Mutating a nanobody against a bacterial response regulator

The target is a bacterial response regulator, or possibly one domain of it: MTSEAKRILVIEDDQQVRKLFQVKLSRLGYVVDEASDGNEGLSSCQKNRYDLVITDLVMPEKEGIETIIELKKDYSDIKIIAISGGGRLDPSNYLNIAKKLGANRVFTKPVEWDQMIEAVEKLTSEA

The starting nanobody, numbered sequentially along its chain, is: QVKLEESGGGLVQAGGSLRLSCAASERSAMRYPMAWFRQAPGAEREFVAVIIGPEGRAYYADSVKGRFTISRDNAKVTVYLQMNNLKREDTAVYFCAVFIPRRAGGKMVLPTYWGQGTQVTVSS

Here is the predicted structure of the unmutated complex.
């Protein structure tokens, strides 16, 4: 039987949020790597092949939109979930840009985990 | 509090060109992503173009690639949208937006600051 678990990269500067993703997704059988910013995430993609990248857009360093664009340029089959801080103060218009520029799904924080896991399963099961 | 003022809209024939301007009230706005969105009657507001980063890299919706150019003039504190080869489906109210990160309750959020919009009407 193959041992080819699906491989996910989580790009998030908030260590607690990043760890939450790592714990939840690892329990579902995914191999999860972490990056704290877009540059670290892009470097990780040069070293490993990922089936899915989950990236925060609200980061003070590398812009999340530019990270998405560079990933799709370099890895055309890669799937991307973009997230950003949300609620009333962040009506998700930047997520609309991310969707149009290459993200496969977008979520506002706080993330609805049932919907997030459904999206992860769908995107990692697609060829 | 940043304010955005669009101008340059109007009536134009299909195949024509139009240049929109978005003047920002604060120079600091030029350090953040700025975008154009548009909204046709009865439709949701949709992304058109965004300019990001200190080098001013531009990205576009597929429907406008090759026809529209977003640019920035830091000295005039203004972002432009040059629209060429206009089509009837480009008819919409065009909105300028800037995305300025804020801390709220110890977390980072990304509110959108909008201008009032400028009407572009493309006739046959």
């Amino acid at each position: 039987m193959t041992s080819e678990a699906k491989r996910i990269l989580v790009i998030e500067d908030d260590q607690q949020v990043r760890k939450l993703f790592q714990v939840k997704l690892s329990r579902l059988g995914y191999v999860v790597d972490e990056a704290s910013d877009g540059n670290e995430g892009l470097s990780s993609c040069q070293k490993n092949r990922y089936d899915l990248v989950i990236t925060d857009l609200v980061m003070p360093e590398k812009e999340g939109i530019e990270t998405i664009i560079e990933l799709k340029k370099d890895y055309s089959d890669i799937k991307i979930i973009a997230i950003s801080g949300g609620g009333r103060l962040d009506p998700s218009n930047y997520l609309n840009i991310a969707k149009k520029l290459g993200a496969n799904r977008v979520f506002t924080k706080p993330v609805e985990w049932d919907q997030m896991i459904e999206a992860v399963e769908k995107l990692t099961s697609e060829a | 509090q940043v304010k955005l003022e669009e101008s340059g809209g109007g009536l134009v024939q299909a195949g024509g060109s139009l240049r929109l301007s978005c003047a920002a009230s604060e120079r600091s706005a030029m350090r953040y992503p700025m975008a154009w969105f548009r909204q046709a009657p009865g439709a949701e507001r949709e992304f058109v173009a965004v300019i990001i980063g200190p080098e001013g890299r531009a990205y576009y919706a597929d429907s406008v690639k090759g026809r529209f150019t977003i640019s920035r003039d830091n000295a005039k504190v203004t972002v432009y949208l040059q629209m060429n080869n206009l089509k009837r489906e480009d008819t919409a109210v065009y909105f300028c937006a800037v995305f300025i990160p804020r801390r709220a309750g110890g977390k980072m959020v990304l509110p959108t600051y909008w201008g009032q919009g400028t009407q572009v009407t493309v006739s046959s």

All structures here are computed, and so is every verdict on whether a mutation strengthens, weakens or maintains binding; nothing is measured.

Round 1 makes Y59→L/T112→S in the nanobody, and the pair is expected to hurt badly. In the starting design, Y59 in CDR2 hydrogen-bonds to target E66 and lies against target I69 and L101, while T112 in CDR3 meets target N93. Leucine cannot make that hydrogen bond, but the variant cannot be placed reliably on the target, and neither mutation can be blamed alone. The starting design remains the incumbent.

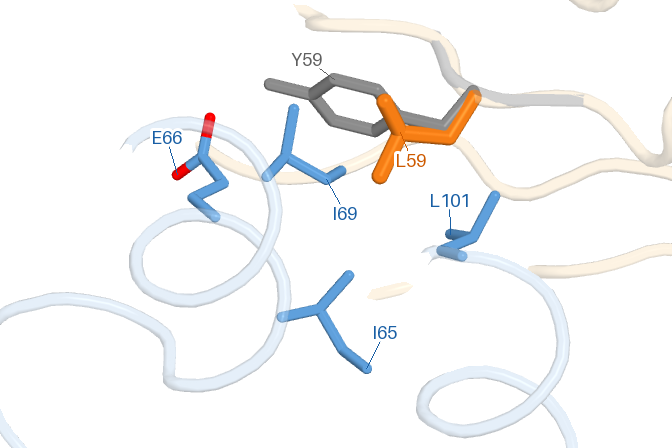
Y59→L overlaid on the earlier pose near target I65, E66, I69 and L101, with the old side chain gray, the new one orange and target residues blue. Only one of the repeated predictions is pictured each time, with dashes for its possible hydrogen bonds; the text follows the consensus of the predictions, so the two can differ.

Round 2 tries L110→I in CDR3, which is predicted to diminish binding. Leucine rests against target V58 and Y94, and its backbone hydrogen-bonds to target D90. Isoleucine keeps both nonpolar contacts and adds target L89, but the hydrogen bond goes and the pose shifts. Binder M108 reaches target V58, while binder I52 leaves target E63. The differently shaped side chain may fit only at a cost to the surrounding interface, and it is not kept.

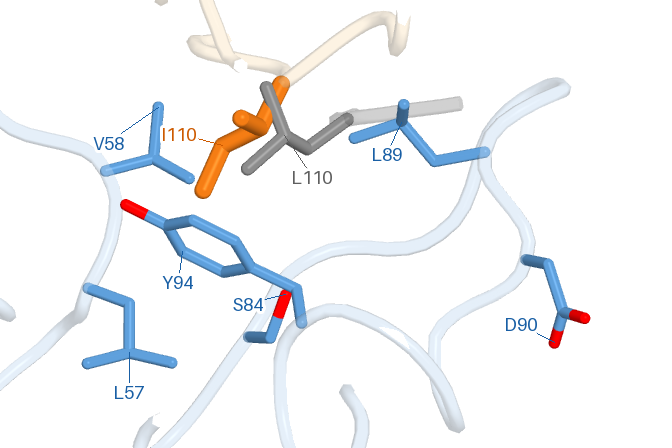
L110→I among target V58, L89, D90 and Y94.

In round 3, A35→M/T112→L is predicted to be very harmful. A35 in CDR1 only grazes target I97, and binder T112 sits against target N93. Both replacements are bulkier, so crowding is plausible, but there is no trustworthy pose in which to check. The incumbent stays.

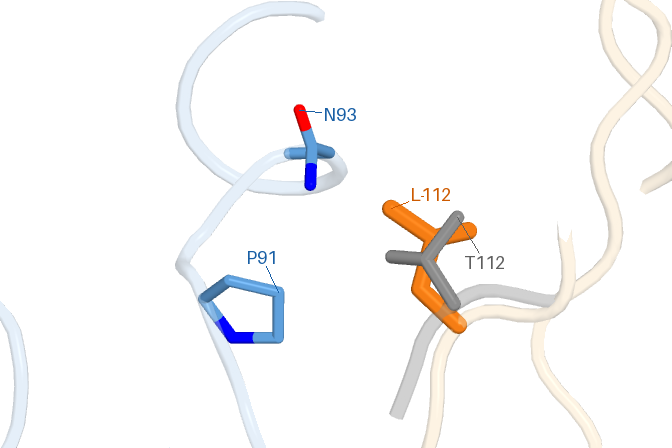
T112→L overlaid on the earlier pose, beside target P91 and N93.

Round 4 brings F99→P/P111→E, both in CDR3, and is predicted to diminish binding sharply. Binder F99 covers target N93, Y94 and I97, whereas P111 hardly reaches target D90. The variant has no dependable placement. Losing an aromatic ring from that helical surface could be responsible, as could reshaping the loop by adding one proline and removing another. Both mutations are dropped.

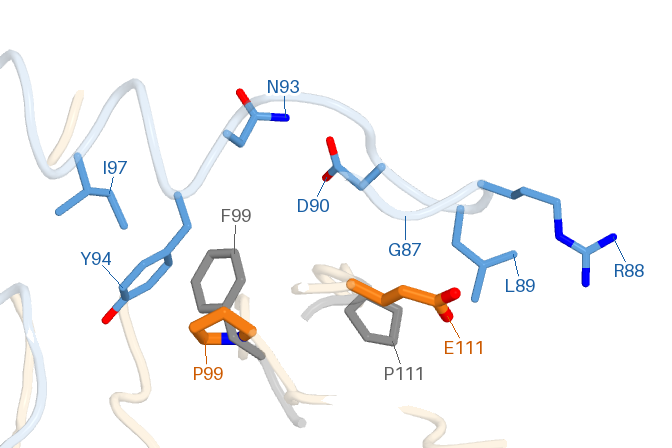
F99→P/P111→E with target G87 through D90, N93, Y94 and I97.

Round 5 tests K107→Q/P111→D in CDR3, and this is expected to help. K107 has no steady partner, while Q107 brushes target D14, V17 and K109. D111 trades proline's faint contact with target D90 for light ones with target G87, R88 and L89. Elsewhere, binder R57 gains a salt bridge to target E66, and binder M108 settles against target V58. A less positive loop may suit the neighborhood of target R88 and K109, though the two mutations cannot be separated. This variant becomes the incumbent.

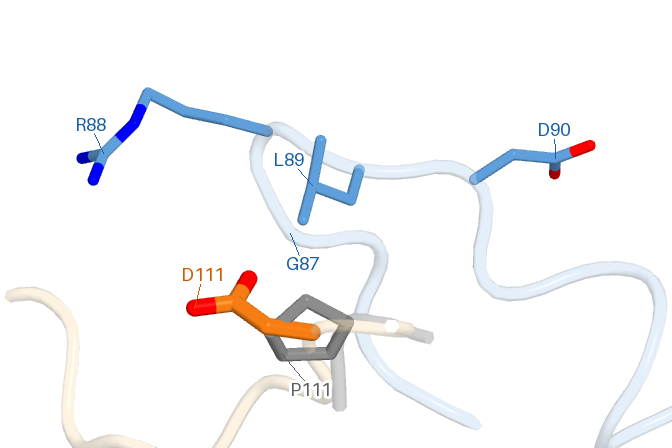
P111→D beside target G87, R88, L89 and D90.

Round 6, I52→Y in CDR2, is predicted to be harmful. Isoleucine nestles among target E63, I65 and E66. Tyrosine instead meets target I69 and E70, with the nanobody in a different pose. The ring is probably too large for the original spot, and I52 is retained.

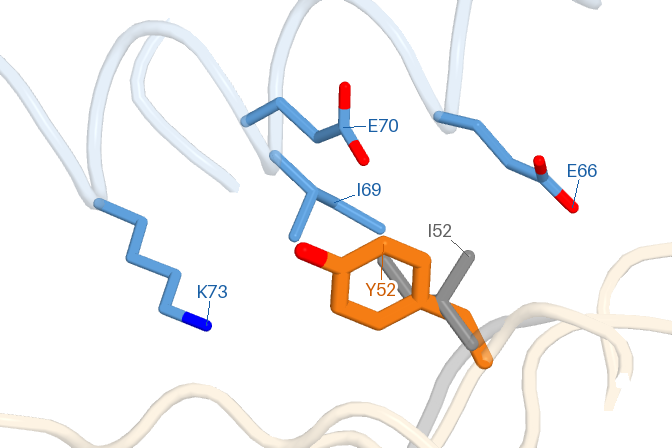
I52→Y near target E66, I69, E70 and K73, with the old binder overlaid on the new pose.

Round 7 makes R57→Y, also in CDR2, and is expected to hurt. Arginine's salt bridge to target E66 gives way to a glancing contact, and binder Y59 loses its hydrogen bond to the same glutamate. A neutral ring seems a poor substitute for a flexible positive side chain at this acidic patch, so R57 stays.

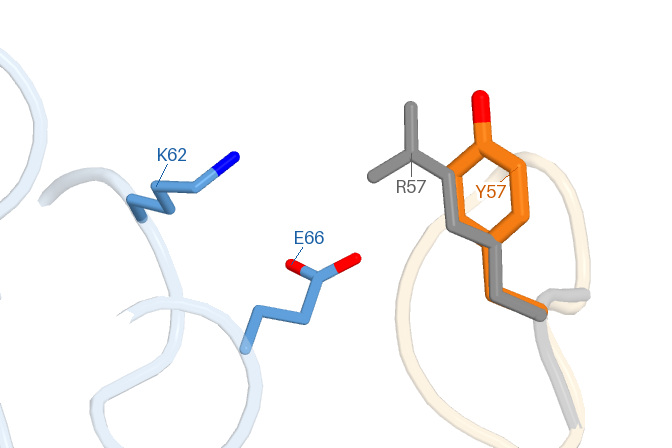
R57→Y with target K62 and E66.

In round 8, the CDR3 mutation Y113→K is predicted to be harmless, leaving binding about the same. Tyrosine leans on target L89, and lysine finds no lasting partner, which suggests that this contact contributes little. With nothing gained, the incumbent stands.

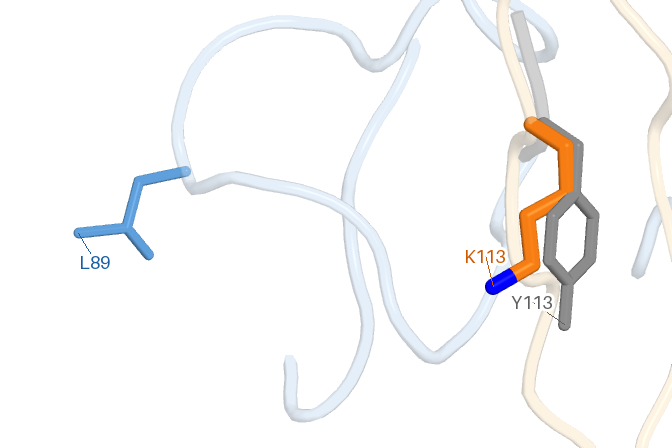
Y113→K next to target L89.

Round 9 combines P101→K/T112→D in CDR3 and is predicted to boost binding. Proline only skims target V58. Lysine lies along that valine, hydrogen-bonds to the backbone of target M59 and P60, and forms a salt bridge with target E63. Binder position 112 stays peripheral, its light contacts moving from target L89, D90 and P91 to R88, D90 and N93. Binder M108 picks up target P60, although binder V109 loses its contact with target G85 and binder L110 its backbone hydrogen bond there. Lysine's nonpolar stem and charged tip make it the likelier contributor, but it is not tested alone. Both mutations are carried forward.

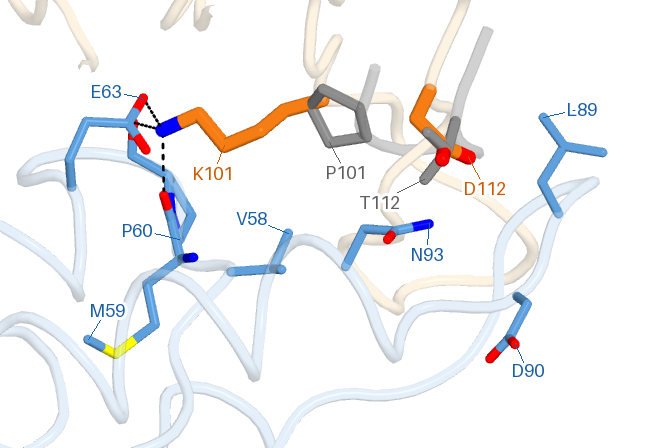
P101→K/T112→D with target V58, M59, P60, E63, L89, D90 and N93.

Round 10 tries Y59→G/L110→S, which is expected neither to help nor to hurt. Glycine gives up the hydrogen bond to target E66 and scarcely reaches target I69 and L101, and serine retains only faint contact with target V58, G87 and Y94. Binder I52 also loses target E63. New interactions may compensate: binder R57 forms a salt bridge with target E70, and binder D112 hydrogen-bonds to target N93. The incumbent is unchanged, but in this background neither large side chain appears indispensable, a caution against pinning round 1 on the lost tyrosine.

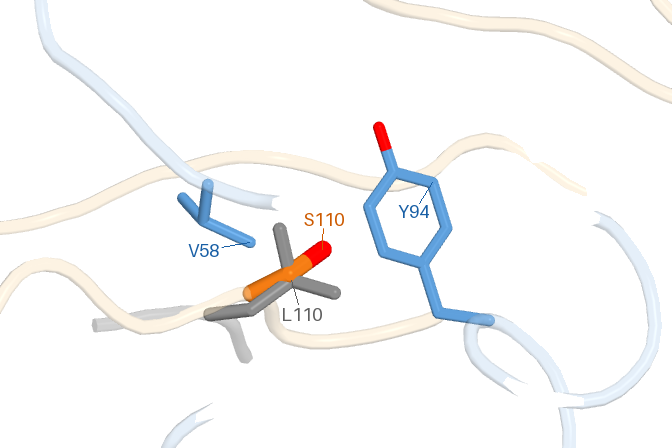
L110→S beside target V58 and Y94.

Round 11 introduces L110→D/Y113→F, predicted to be severely harmful. Where leucine contacts target V58 and Y94, aspartate keeps V58, loses Y94 and makes hydrogen bonds to target S84, G85 and G87. It also puts a negative charge close to target D56. Binder F113 sits more firmly against target R88 than the tyrosine does. Binder K101 gains salt bridges to target D13 and D56 and moves its hydrogen bonding from the target backbone at M59 and P60 to V58, while binder Y59 loses its bond to target E66. Repulsion and the cost of placing a charge in a partly nonpolar site probably outweigh the new bonds, though a role for F113 is not excluded. The pair is discarded.

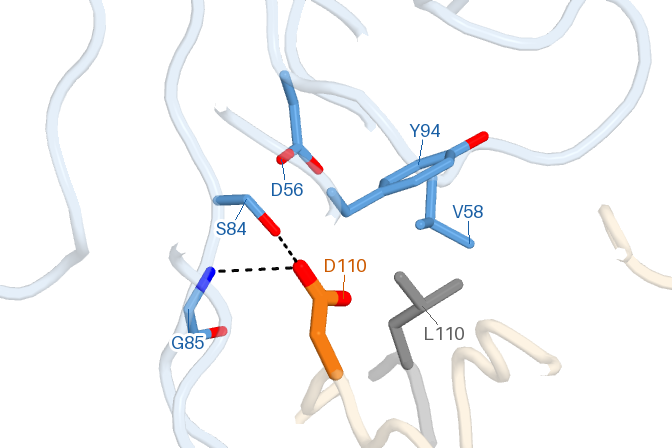
L110→D among target D56, V58, S84, G85 and Y94.

In round 12, I52→P/Y113→V is predicted to diminish binding. Proline still meets target I65 and E66 but no longer E63, and valine loses the tyrosine's marginal contact with target R88. Binder R57 and Y59 both lose their polar links to target E66. Since position 113 tolerates lysine in round 8, a disturbance of CDR2 by proline is the more plausible cause. Neither mutation is kept.

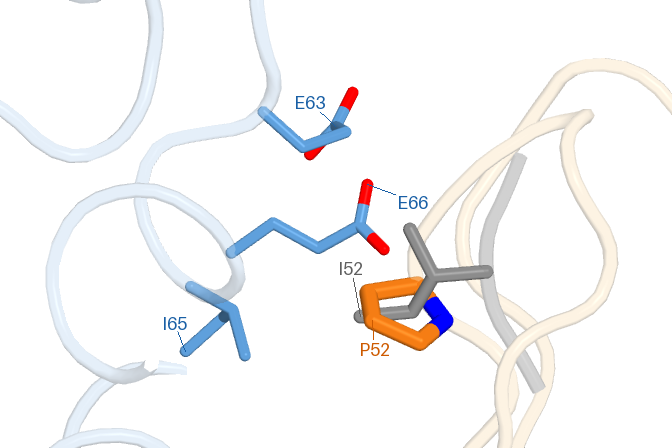
I52→P with target E63, I65 and E66.

Round 13, D111→S/D112→T, is predicted to be harmless but no improvement. Serine lets go of target R88, threonine just grazes target D90, and binder K101 loses its hydrogen bond to the target P60 backbone. Neither negative charge therefore seems essential, even though each arrives in a helpful pair. The incumbent keeps both aspartates.

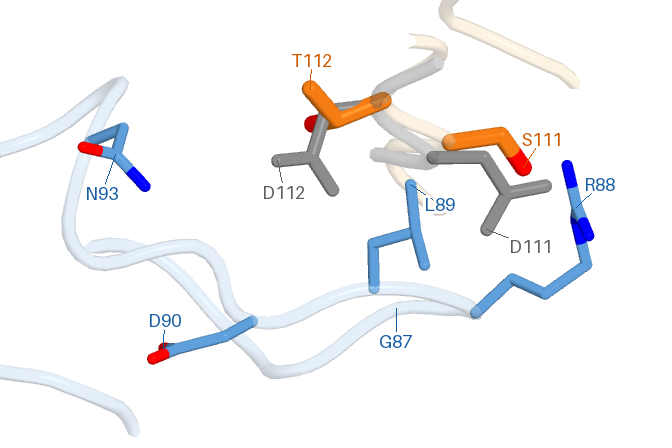
D111→S/D112→T near target G87 through D90 and N93.

Round 14 pairs P33→A/R57→Y, and the combination is expected to hurt. P33 in CDR1 rests against target E63, which alanine hardly reaches. Tyrosine at 57 forfeits the salt bridge to target E66 and finds no stable contact. As in round 7, binder Y59 loses its hydrogen bond, and here binder K101 also loses its links to target P60 and E63. Removing the arginine could be enough to explain the result, leaving alanine's share uncertain. The incumbent holds.

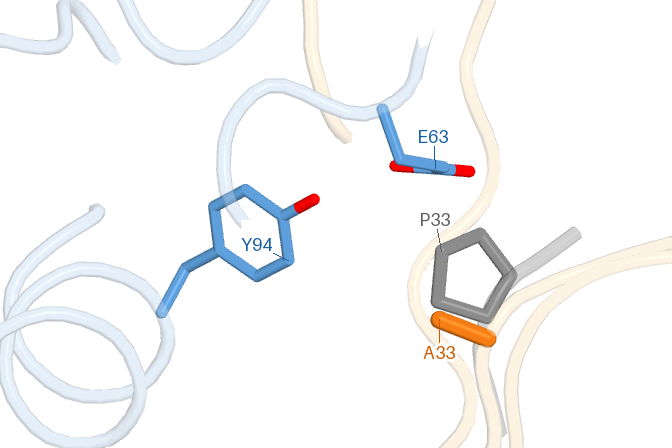
P33→A beside target E63 and Y94.

Round 15 makes L110→V, which is predicted to be helpful. Valine preserves leucine's contacts with target V58 and Y94 and adds backbone-to-backbone hydrogen bonds with target G85 and G87, while binder V109 regains target G85. The shorter nonpolar side chain may let the two main chains draw together. Isoleucine in round 2 is branched in the same way but larger, though it is also tested in a different background. V110 is adopted.

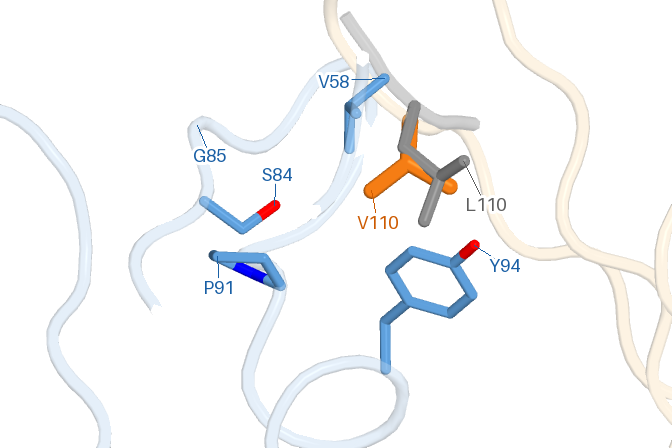
L110→V among target V58, S84, G85, P91 and Y94.

The best design overall carries P101→K/K107→Q/L110→V/P111→D/T112→D. Its interface is modelled with confidence, and it is predicted to bind far better than the starting nanobody. Its sequence is: QVKLEESGGGLVQAGGSLRLSCAASERSAMRYPMAWFRQAPGAEREFVAVIIGPEGRAYYADSVKGRFTISRDNAKVTVYLQMNNLKREDTAVYFCAVFIKRRAGGQMVVDDYWGQGTQVTVSS

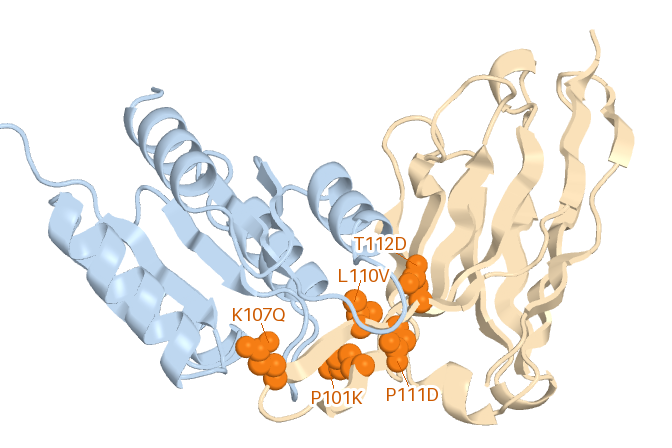
The final complex, with the target pale blue, the binder pale orange and side chains that differ from the start as orange spheres.

For this target, the predictions favor a binder that covers the helical surface at target N93, Y94, I97 and L101 with aromatic and nonpolar side chains, here F37, F47, V50, F99 and W114. That advice rests mostly on modelled contacts, since only F99 is mutated, and never alone. At the acidic patch they favor long positive side chains, with binder R57 facing target E66 and binder K101 facing target E63 and the nearby backbone, supported by the aliphatic binder I52. At binder position 110 they favor a compact nonpolar residue that touches target V58 and Y94 while CDR3 pairs with the backbone of the target's glycine-rich loop.

Binder positions 111 to 113 look more forgiving, and even Y59 can be given up in one combination. The predictions disfavor an aromatic ring or proline at binder position 52, tyrosine in place of R57 and, on evidence from paired mutations, proline at 99, added bulk at 35 and 112 together, and a negative charge at 110 beside target D56.